Mutating a nanobody against a BrnT family toxin

Target, a BrnT family toxin from Phyllobacterium: MSKFEWDEEKAKRNLRKHGVAFEILDQFEFDTAIEWIDDRYDYGEERIIATAFAGNKLYRLVYTMRGFAPRAISLREANRKEVDEYVRAKKQNMD

Starting nanobody (VHH), numbered sequentially along the chain: QVQLQESGGGLVQPGGSLRLSCAASGTSIRNSLMGWYRQAPGKERELVASIFGGVGKAYAESVEGRFTISRDNVKNTLYLQMNSLKPEDTAMYYCRDITTKSWGQGTQVTVSS

Predicted starting complex, target first:
């Protein structure tokens, strides 16, 4: 059962734009993710940005807590800068 | 078989603090949507806090700013830190793995002078 909710139209746009289906979120490894809150102005809800593996690829997810459950907003493969940031953060936490 | 075991309830004066724990077995809580519910006498069970991932947290208005949900993935344990307790917080508190729809047995919290 999926942990995430999402808007089907946003999922379709995300698939067209990024080539990534939201269903891959069932494979996300959140216990090793890097997450932070973007608390800048955005329609009165917080955005959470997570960089996490699904399989052997690293992804960047934007989600929000809508009511009491996570809701996916966008999902794409991590770019080189984000991969480098992930590696650096993991090295610092392992120190 | 999934089992959730709550502890940490008790009697506390108004303004006091308690920390509830929920030890999970038969499942890993680390990628689940987890929650704390409560049921006061004569009322329906209500979700008061949920946690997803390391940062995704949500609270009912009645407890926001006073309660903090957290988890320890190594100990496979969910926590609820309850500060500034009020008589209205008196209830049986339940841990739930919302993803698997599993419930704990509950732990009583009583806030009274």
């Amino acid at each position: 059962m999926s942990k995430f909710e999402w808007d089907e139209e946003k999922a379709k746009r995300n698939l067209r734009k990024h080539g990534v289906a939201f269903e891959i979120l069932d494979q996300f490894e959140f216990d090793t993710a890097i997450e932070w809150i973007d608390d800048r102005y955005d329609y009165g809800e917080e955005r959470i940005i997570a960089t996490a593996f699904a399989g052997n690829k690293l992804y960047r997810l934007v989600y929000t807590m809508r009511g009491f459950a996570p809701r996916a907003i966008s999902l794409r493969e991590a770019n080189r800068k984000e991969v480098d940031e992930y590696v650096r953060a993991k090295k610092q936490n392992m120190d | 078989q999934v089992q959730l075991q709550e502890s940490g309830g008790g009697l506390v004066q108004p303004g006091g603090s308690l920390r509830l724990s929920c030890a999970a077995s038969g499942t890993s809580i680390r990628n689940s949507l987890m929650g704390w519910y409560r049921q006061a006498p004569g009322k329906e069970r209500e979700l008061v806090a949920s946690i997803f991932g390391g940062v995704g947290k949500a609270y009912a208005e009645s407890v926001e700013g006073r309660f903090t949900i957290s988890r320890d993935n190594v100990k496979n344990t969910l926590y609820l830190q309850m500060n500034s307790l009020k008589p209205e917080d008196t209830a049986m508190y339940y841990c739930r793995d919302i993803t698997t729809k599993s419930w704990g047995q509950g732990t009583q919290v009583t806030v009274s002078s």

Nothing here is measured: every structure and every effect on binding is a computed prediction.

1. Predicted effect on affinity, Phe52→Trp + Gly56→Arg: strongly detrimental. In the reference (the best design so far, here the starting one), Phe52 of CDR2 rests against the target's Lys3, Phe4, Phe30, Tyr63, Met65 and Pro70, while Gly56 grazes target Ile48, Tyr63 and Met65. The variant cannot be placed reliably on the target. Both mutations add bulk near a largely hydrophobic surface, so crowding is plausible, but this pair cannot show which is responsible.

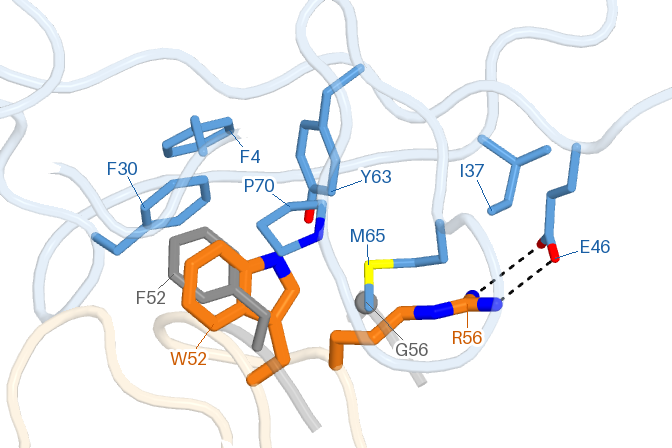
Phe52→Trp + Gly56→Arg near target Phe30, Tyr63, Met65 and Pro70, with old side chains gray, new ones orange and target residues blue. Only one of the repeated predictions is pictured each time, with dashes for its possible hydrogen bonds; a bond that most other predictions lack is treated as absent in the text.

2. If Asn31→Val is introduced into the binder, binding is expected to stay about the same. Asn31, in CDR1, hydrogen-bonds through its backbone to target Lys3 and through its side chain to the backbone of target Phe30. Valine keeps the first bond, loses the second and leans on target Asp31, while binder Ala58 gains contact with target Met65. The side-chain bond seems dispensable or compensated. The reference stays.

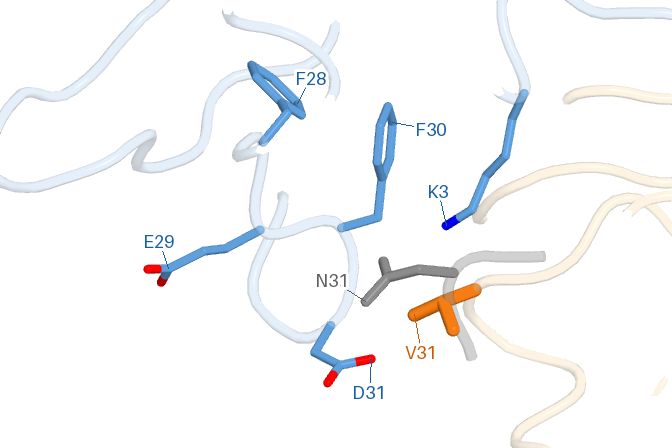
Asn31→Val beside target Lys3, Phe30 and Asp31.

3. The binder receives Gly53→Ser + Ala58→Val, and the predicted outcome is a decline in binding. In CDR2 of the reference, Gly53 only brushes target Glu35 and Ala58 lies against target Phe68. The variant has no dependable binding geometry. Serine could restrict the loop's backbone, or branched valine could crowd Phe68, but the effects cannot be separated. Neither mutation is kept.

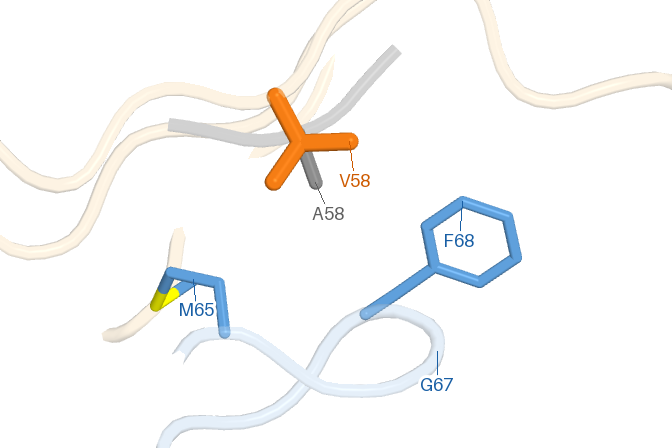
Ala58→Val near target Met65, Gly67 and Phe68.

4. Per the model, Tyr59→Gln probably leaves recognition of the target intact. This CDR2 position has only glancing contact with target Phe68, whether it holds tyrosine or glutamine, so the aromatic ring appears to contribute little. Binder Val55 also loses its contact with target Ile37, at no evident cost. The reference keeps Tyr59.

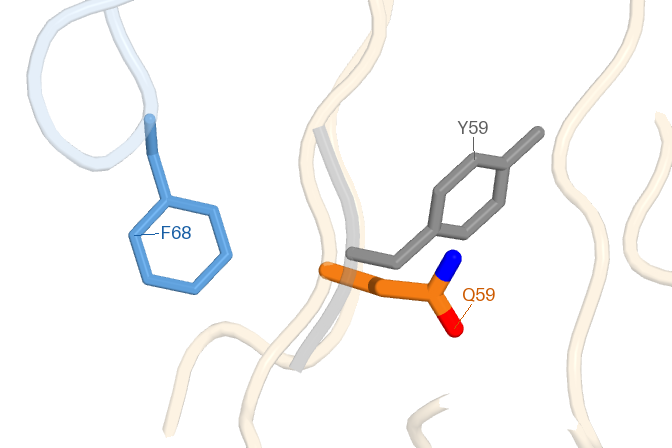
Tyr59→Gln next to target Phe68.

5. With Asn31→Asp engineered into the binder, the target is predicted to find it an essentially unchanged partner. The backbone hydrogen bond to target Lys3 persists, and the new carboxylate adds a salt bridge to that lysine. However, it also sits against the target's own Asp31, a like charge, and the bond to the target's Phe30 backbone is gone. Binder Ala58 again reaches target Met65. Gains and losses may cancel, and Asn31 stays.

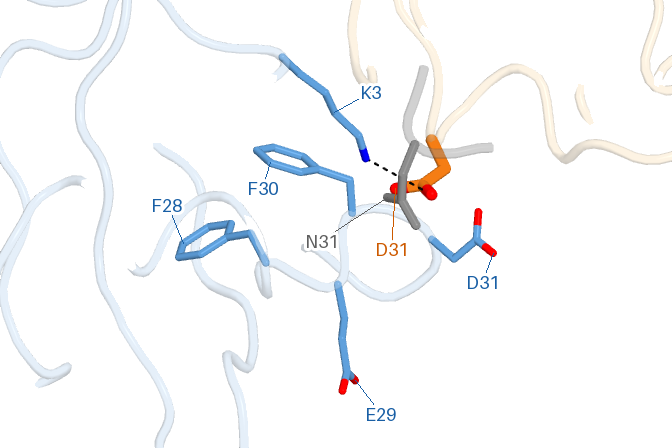
The binder's Asn31→Asp near target Lys3, Glu29, Phe30 and Asp31.

6. Expected effect on affinity, Gly56→Asn: strongly detrimental. The model finds no convincing complex for this variant. Gly56 lies close to target Ile48, Tyr63 and Met65 without a side chain to accommodate. Even a modest one may not fit there, or CDR2 may need a backbone conformation that only glycine adopts easily. The mutation is dropped.

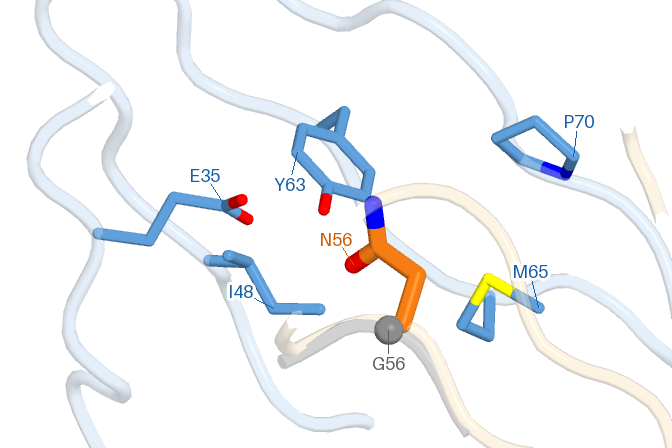
Gly56→Asn, with the variant laid onto the earlier design's pose, near target Ile48, Tyr63 and Met65.

7. If Gly56→Arg is introduced on its own, predicted binding weakens sharply. Glycine's light contact with target Ile48, Tyr63 and Met65 gives way to an uncertain placement of the whole binder. This mutation is therefore enough to account for variant 1, leaving the effect of Trp52 unknown. Since neutral asparagine fares similarly, the loss of glycine is a likelier cause than the added charge. Gly56 stays.

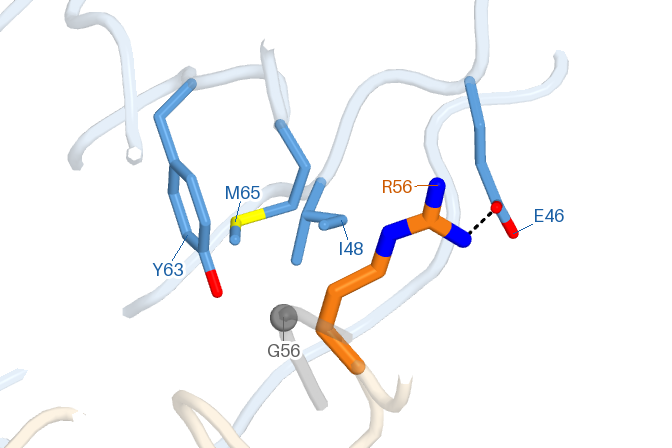
Gly56→Arg near target Glu46, Ile48, Tyr63 and Met65.

8. The next change is Ser50→Ile, and the computed outcome for binding is a steep decline. Ser50, in CDR2, sits against target Phe68 and hydrogen-bonds to its backbone. Isoleucine might seem a good neighbor for an aromatic ring, but it has no hydroxyl to make that bond and takes up more room. No reliable complex emerges, and the reference stands.

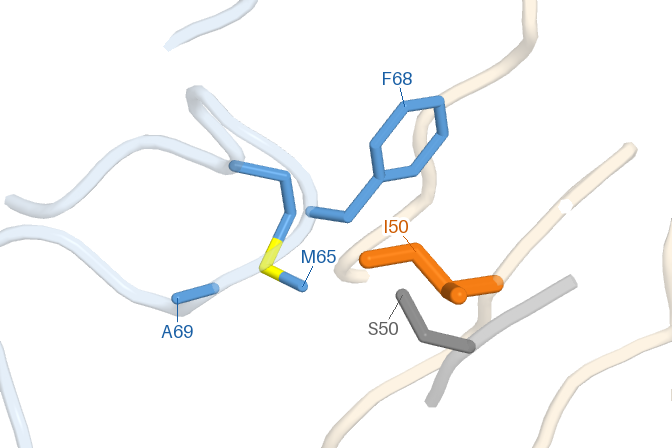
Ser50→Ile near target Met65, Phe68 and Ala69.

9. Per the model, Ser50→Arg probably impairs recognition of the target severely. The variant again lacks a trustworthy pose. Arginine can donate hydrogen bonds, but its donors sit at the end of a long chain and are unlikely to replace serine's short link to the backbone of target Phe68. Polarity alone does not appear sufficient, and serine is retained.

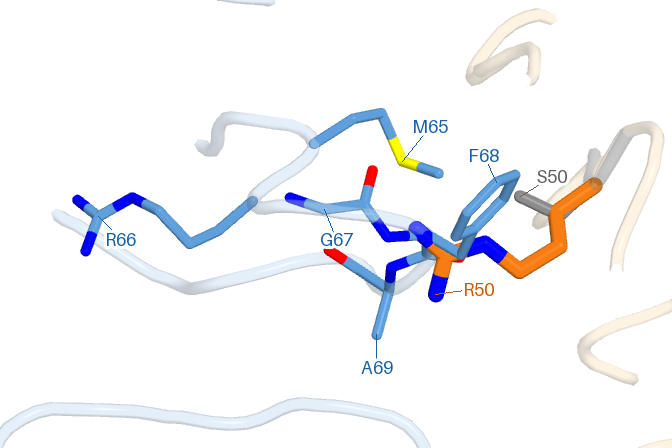
Ser50→Arg, with the variant laid onto the earlier design's pose, near target Met65, Gly67, Phe68 and Ala69.

10. If Gly56→Leu is engineered into the binder, the target is expected to find it a much looser partner. Leucine is chemically suited to target Ile48, Tyr63 and Met65, which glycine only skims, yet the model cannot settle on a complex. Polar, charged and hydrophobic replacements all fare alike, pointing to limited space or a backbone requirement. The reference is unchanged.

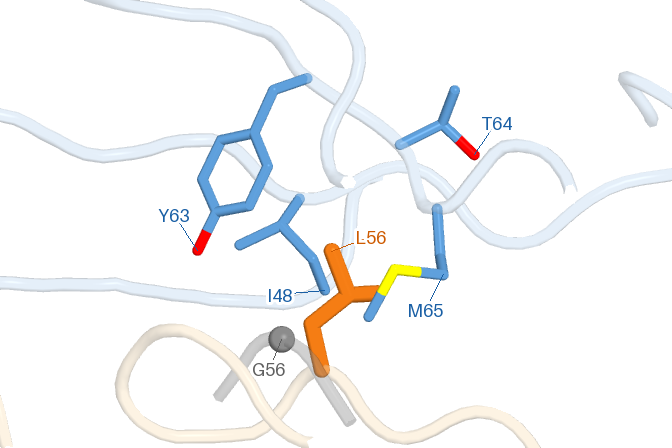
Gly56→Leu near target Ile48, Tyr63 and Met65.

11. Effect on affinity, Thr99→Gly: none expected. Thr99, in CDR3, rests against target Lys3, and glycine leaves only a trace of that contact. Removing the side chain costs nothing apparent, suggesting that this contact is peripheral. With no gain either, the reference keeps threonine.

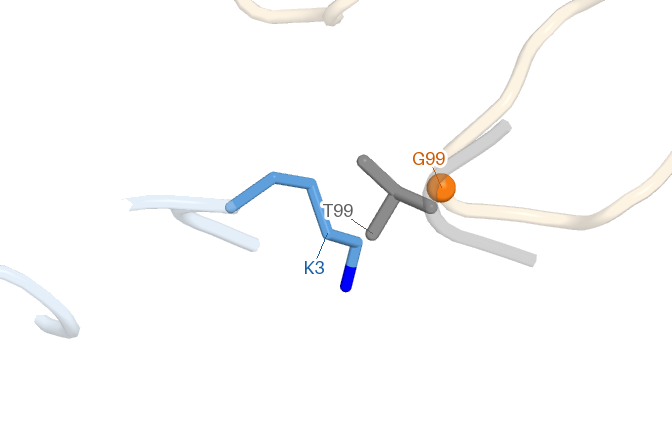
Thr99→Gly beside target Lys3.

12. If Ser50→Ala is introduced, binding is predicted to weaken greatly. Alanine removes only the hydroxyl, yet the variant has no well-defined position on the target. Excess bulk cannot explain this. The feature that isoleucine, arginine and alanine all lack is serine's short hydroxyl, so its hydrogen bond to the backbone of target Phe68 is probably an anchor. Ser50 stays.

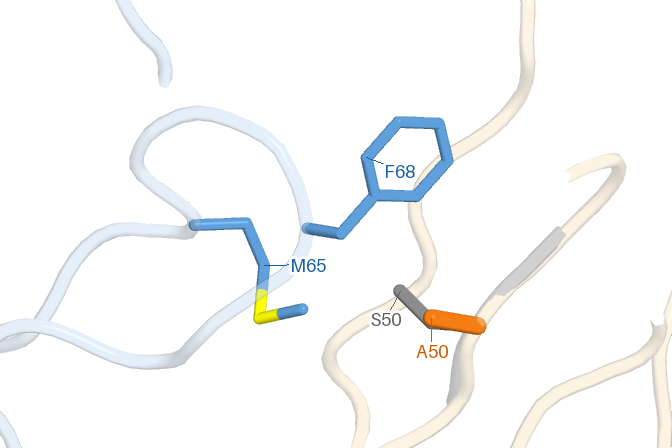
Ser50→Ala, with the variant laid onto the earlier design's pose, near target Met65 and Phe68.

13. The binder receives Val55→Leu, and the predicted outcome for binding is an improvement. Val55, in CDR2, contacts target Ile37 and Ile48. Leucine keeps those contacts and extends to target Glu35 and Trp36, along the same strand as Ile37. The longer hydrophobic side chain probably covers this surface more fully. This variant becomes the reference.

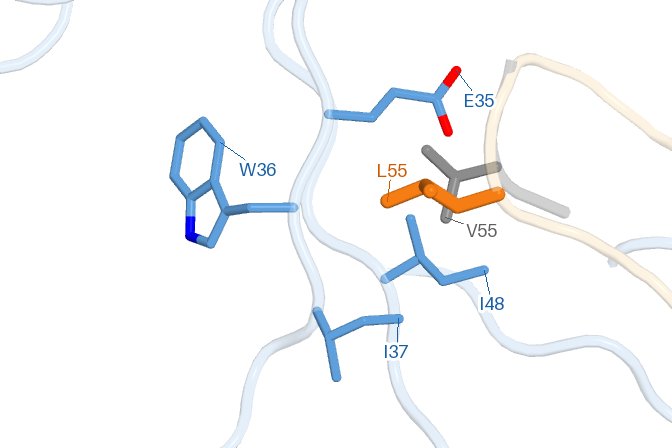
Val55→Leu against target Glu35, Trp36, Ile37 and Ile48.

14. Per the model, Gly54→Lys + Lys101→Gly probably enhances recognition of the target. Position 54, in CDR2, makes a backbone hydrogen bond to target Glu35 both before and after, and the lysine forms no salt bridge. Position 101, in CDR3, has no persistent target contact with either residue. The contacts do not explain the gain, and neither mutation can be credited alone. Both join Leu55 in the new reference.

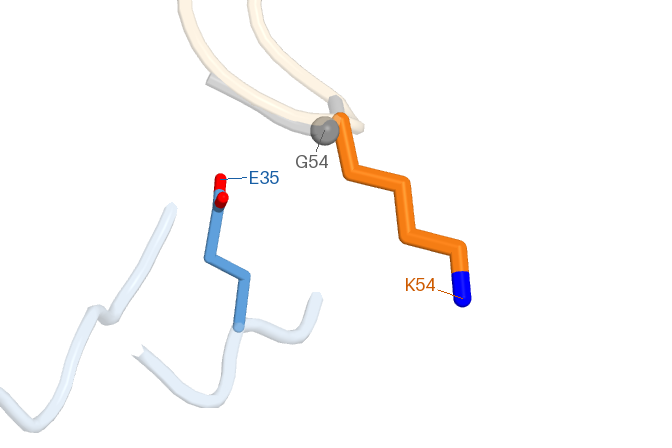
Gly54→Lys beside target Glu35.

15. With Phe52→Ile engineered into the binder, the target is predicted to find it a tighter partner. In the current reference, Phe52 touches target Lys3, Phe4, Phe30, Tyr63 and Pro70. Isoleucine gives up Lys3 and Phe4, keeps the others and picks up Met65, while binder Asn31 gains contact with target Glu29. A compact, branched side chain may fit this hydrophobic cluster better than a flat ring. Ile52 is carried into the reference.

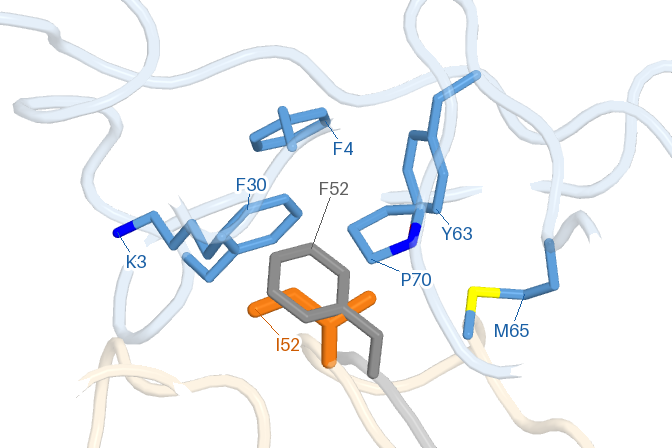
Phe52→Ile among target Lys3, Phe4, Phe30, Tyr63, Met65 and Pro70.

16. Predicted effect on affinity, Gly53→Phe + Tyr59→Leu: strongly detrimental. Gly53 only grazes target Phe30 and Glu35, whereas phenylalanine presses against both and reaches Phe4 and Tyr63. Position 59 remains marginal to target Phe68. Binder Arg30 gains a salt bridge with target Asp31, but binder Ile52 trades its contact with target Phe30 for one with Lys3. The new ring may displace Ile52, although a cost from Leu59 cannot be excluded. Despite its added contacts, the variant is set aside.

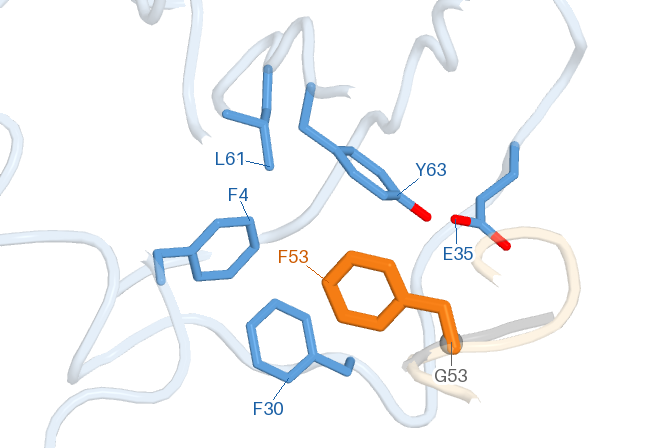
Gly53→Phe near target Phe4, Phe30, Glu35 and Tyr63.

17. If Asn31→Lys + Gly56→Ile is introduced, binding is expected to weaken sharply. In the reference, binder Asn31 holds target Lys3 through its backbone, touches Glu29 and hydrogen-bonds to the backbones of target Phe30 and Asp31. Gly56 skims target Glu35, Ile48, Tyr63 and Met65. The variant yields no reliable complex. Earlier results make the loss of Gly56 the likely cause, though lysine at 31 is not tested alone. Neither mutation is kept.

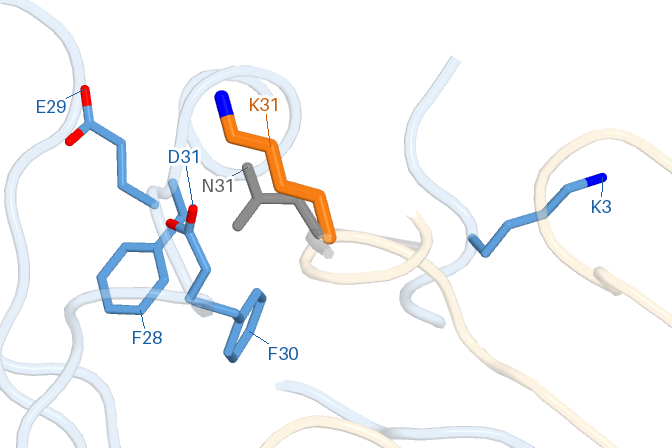
Asn31→Lys near target Lys3, Glu29, Phe30 and Asp31.

The best design overall is variant 15, which carries Phe52→Ile + Gly54→Lys + Val55→Leu + Lys101→Gly. It is predicted to bind far better than the starting nanobody, with a confidently modelled interface.

Final sequence: QVQLQESGGGLVQPGGSLRLSCAASGTSIRNSLMGWYRQAPGKERELVASIIGKLGKAYAESVEGRFTISRDNVKNTLYLQMNSLKPEDTAMYYCRDITTGSWGQGTQVTVSS

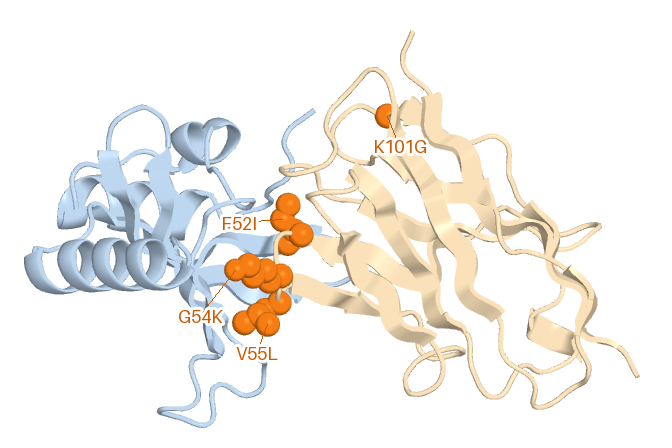
The whole final complex, with the target pale blue, the binder pale orange and the side chains that differ from the start as orange spheres.

For this target, the predictions favor an interface carried mainly by CDR2, with medium-sized aliphatic side chains at binder positions 52 and 55. In the final model, Ile52 fits against target Phe30, Tyr63, Met65 and Pro70, and Leu55 covers target Glu35, Trp36 and Ile48. The backbones of binder Lys54 and Leu55 both hydrogen-bond to target Glu35. Lys54 and Gly101 are supported only as a pair.

Around target Phe68, the predictions favor serine at binder position 50 for its bond to the target's backbone. Binder Leu47 and Ala58 also flank Phe68, and binder Leu33 meets target Ala69 and Pro70, though none of these is varied alone. In CDR1, Arg30 rests on target Asp31, and position 31 keeps its backbone bond to target Lys3 with asparagine, valine or aspartate. Binder positions 59 and 99 appear tolerant, accepting glutamine and glycine respectively.

The clearest changes to avoid are replacing Ser50 and putting a side chain on Gly56. Keeping Gly53 is also prudent, though that evidence comes only from paired mutations. The predictions favor a close hydrophobic fit around these small residues, and an added salt bridge or extra contact is no guarantee of a gain.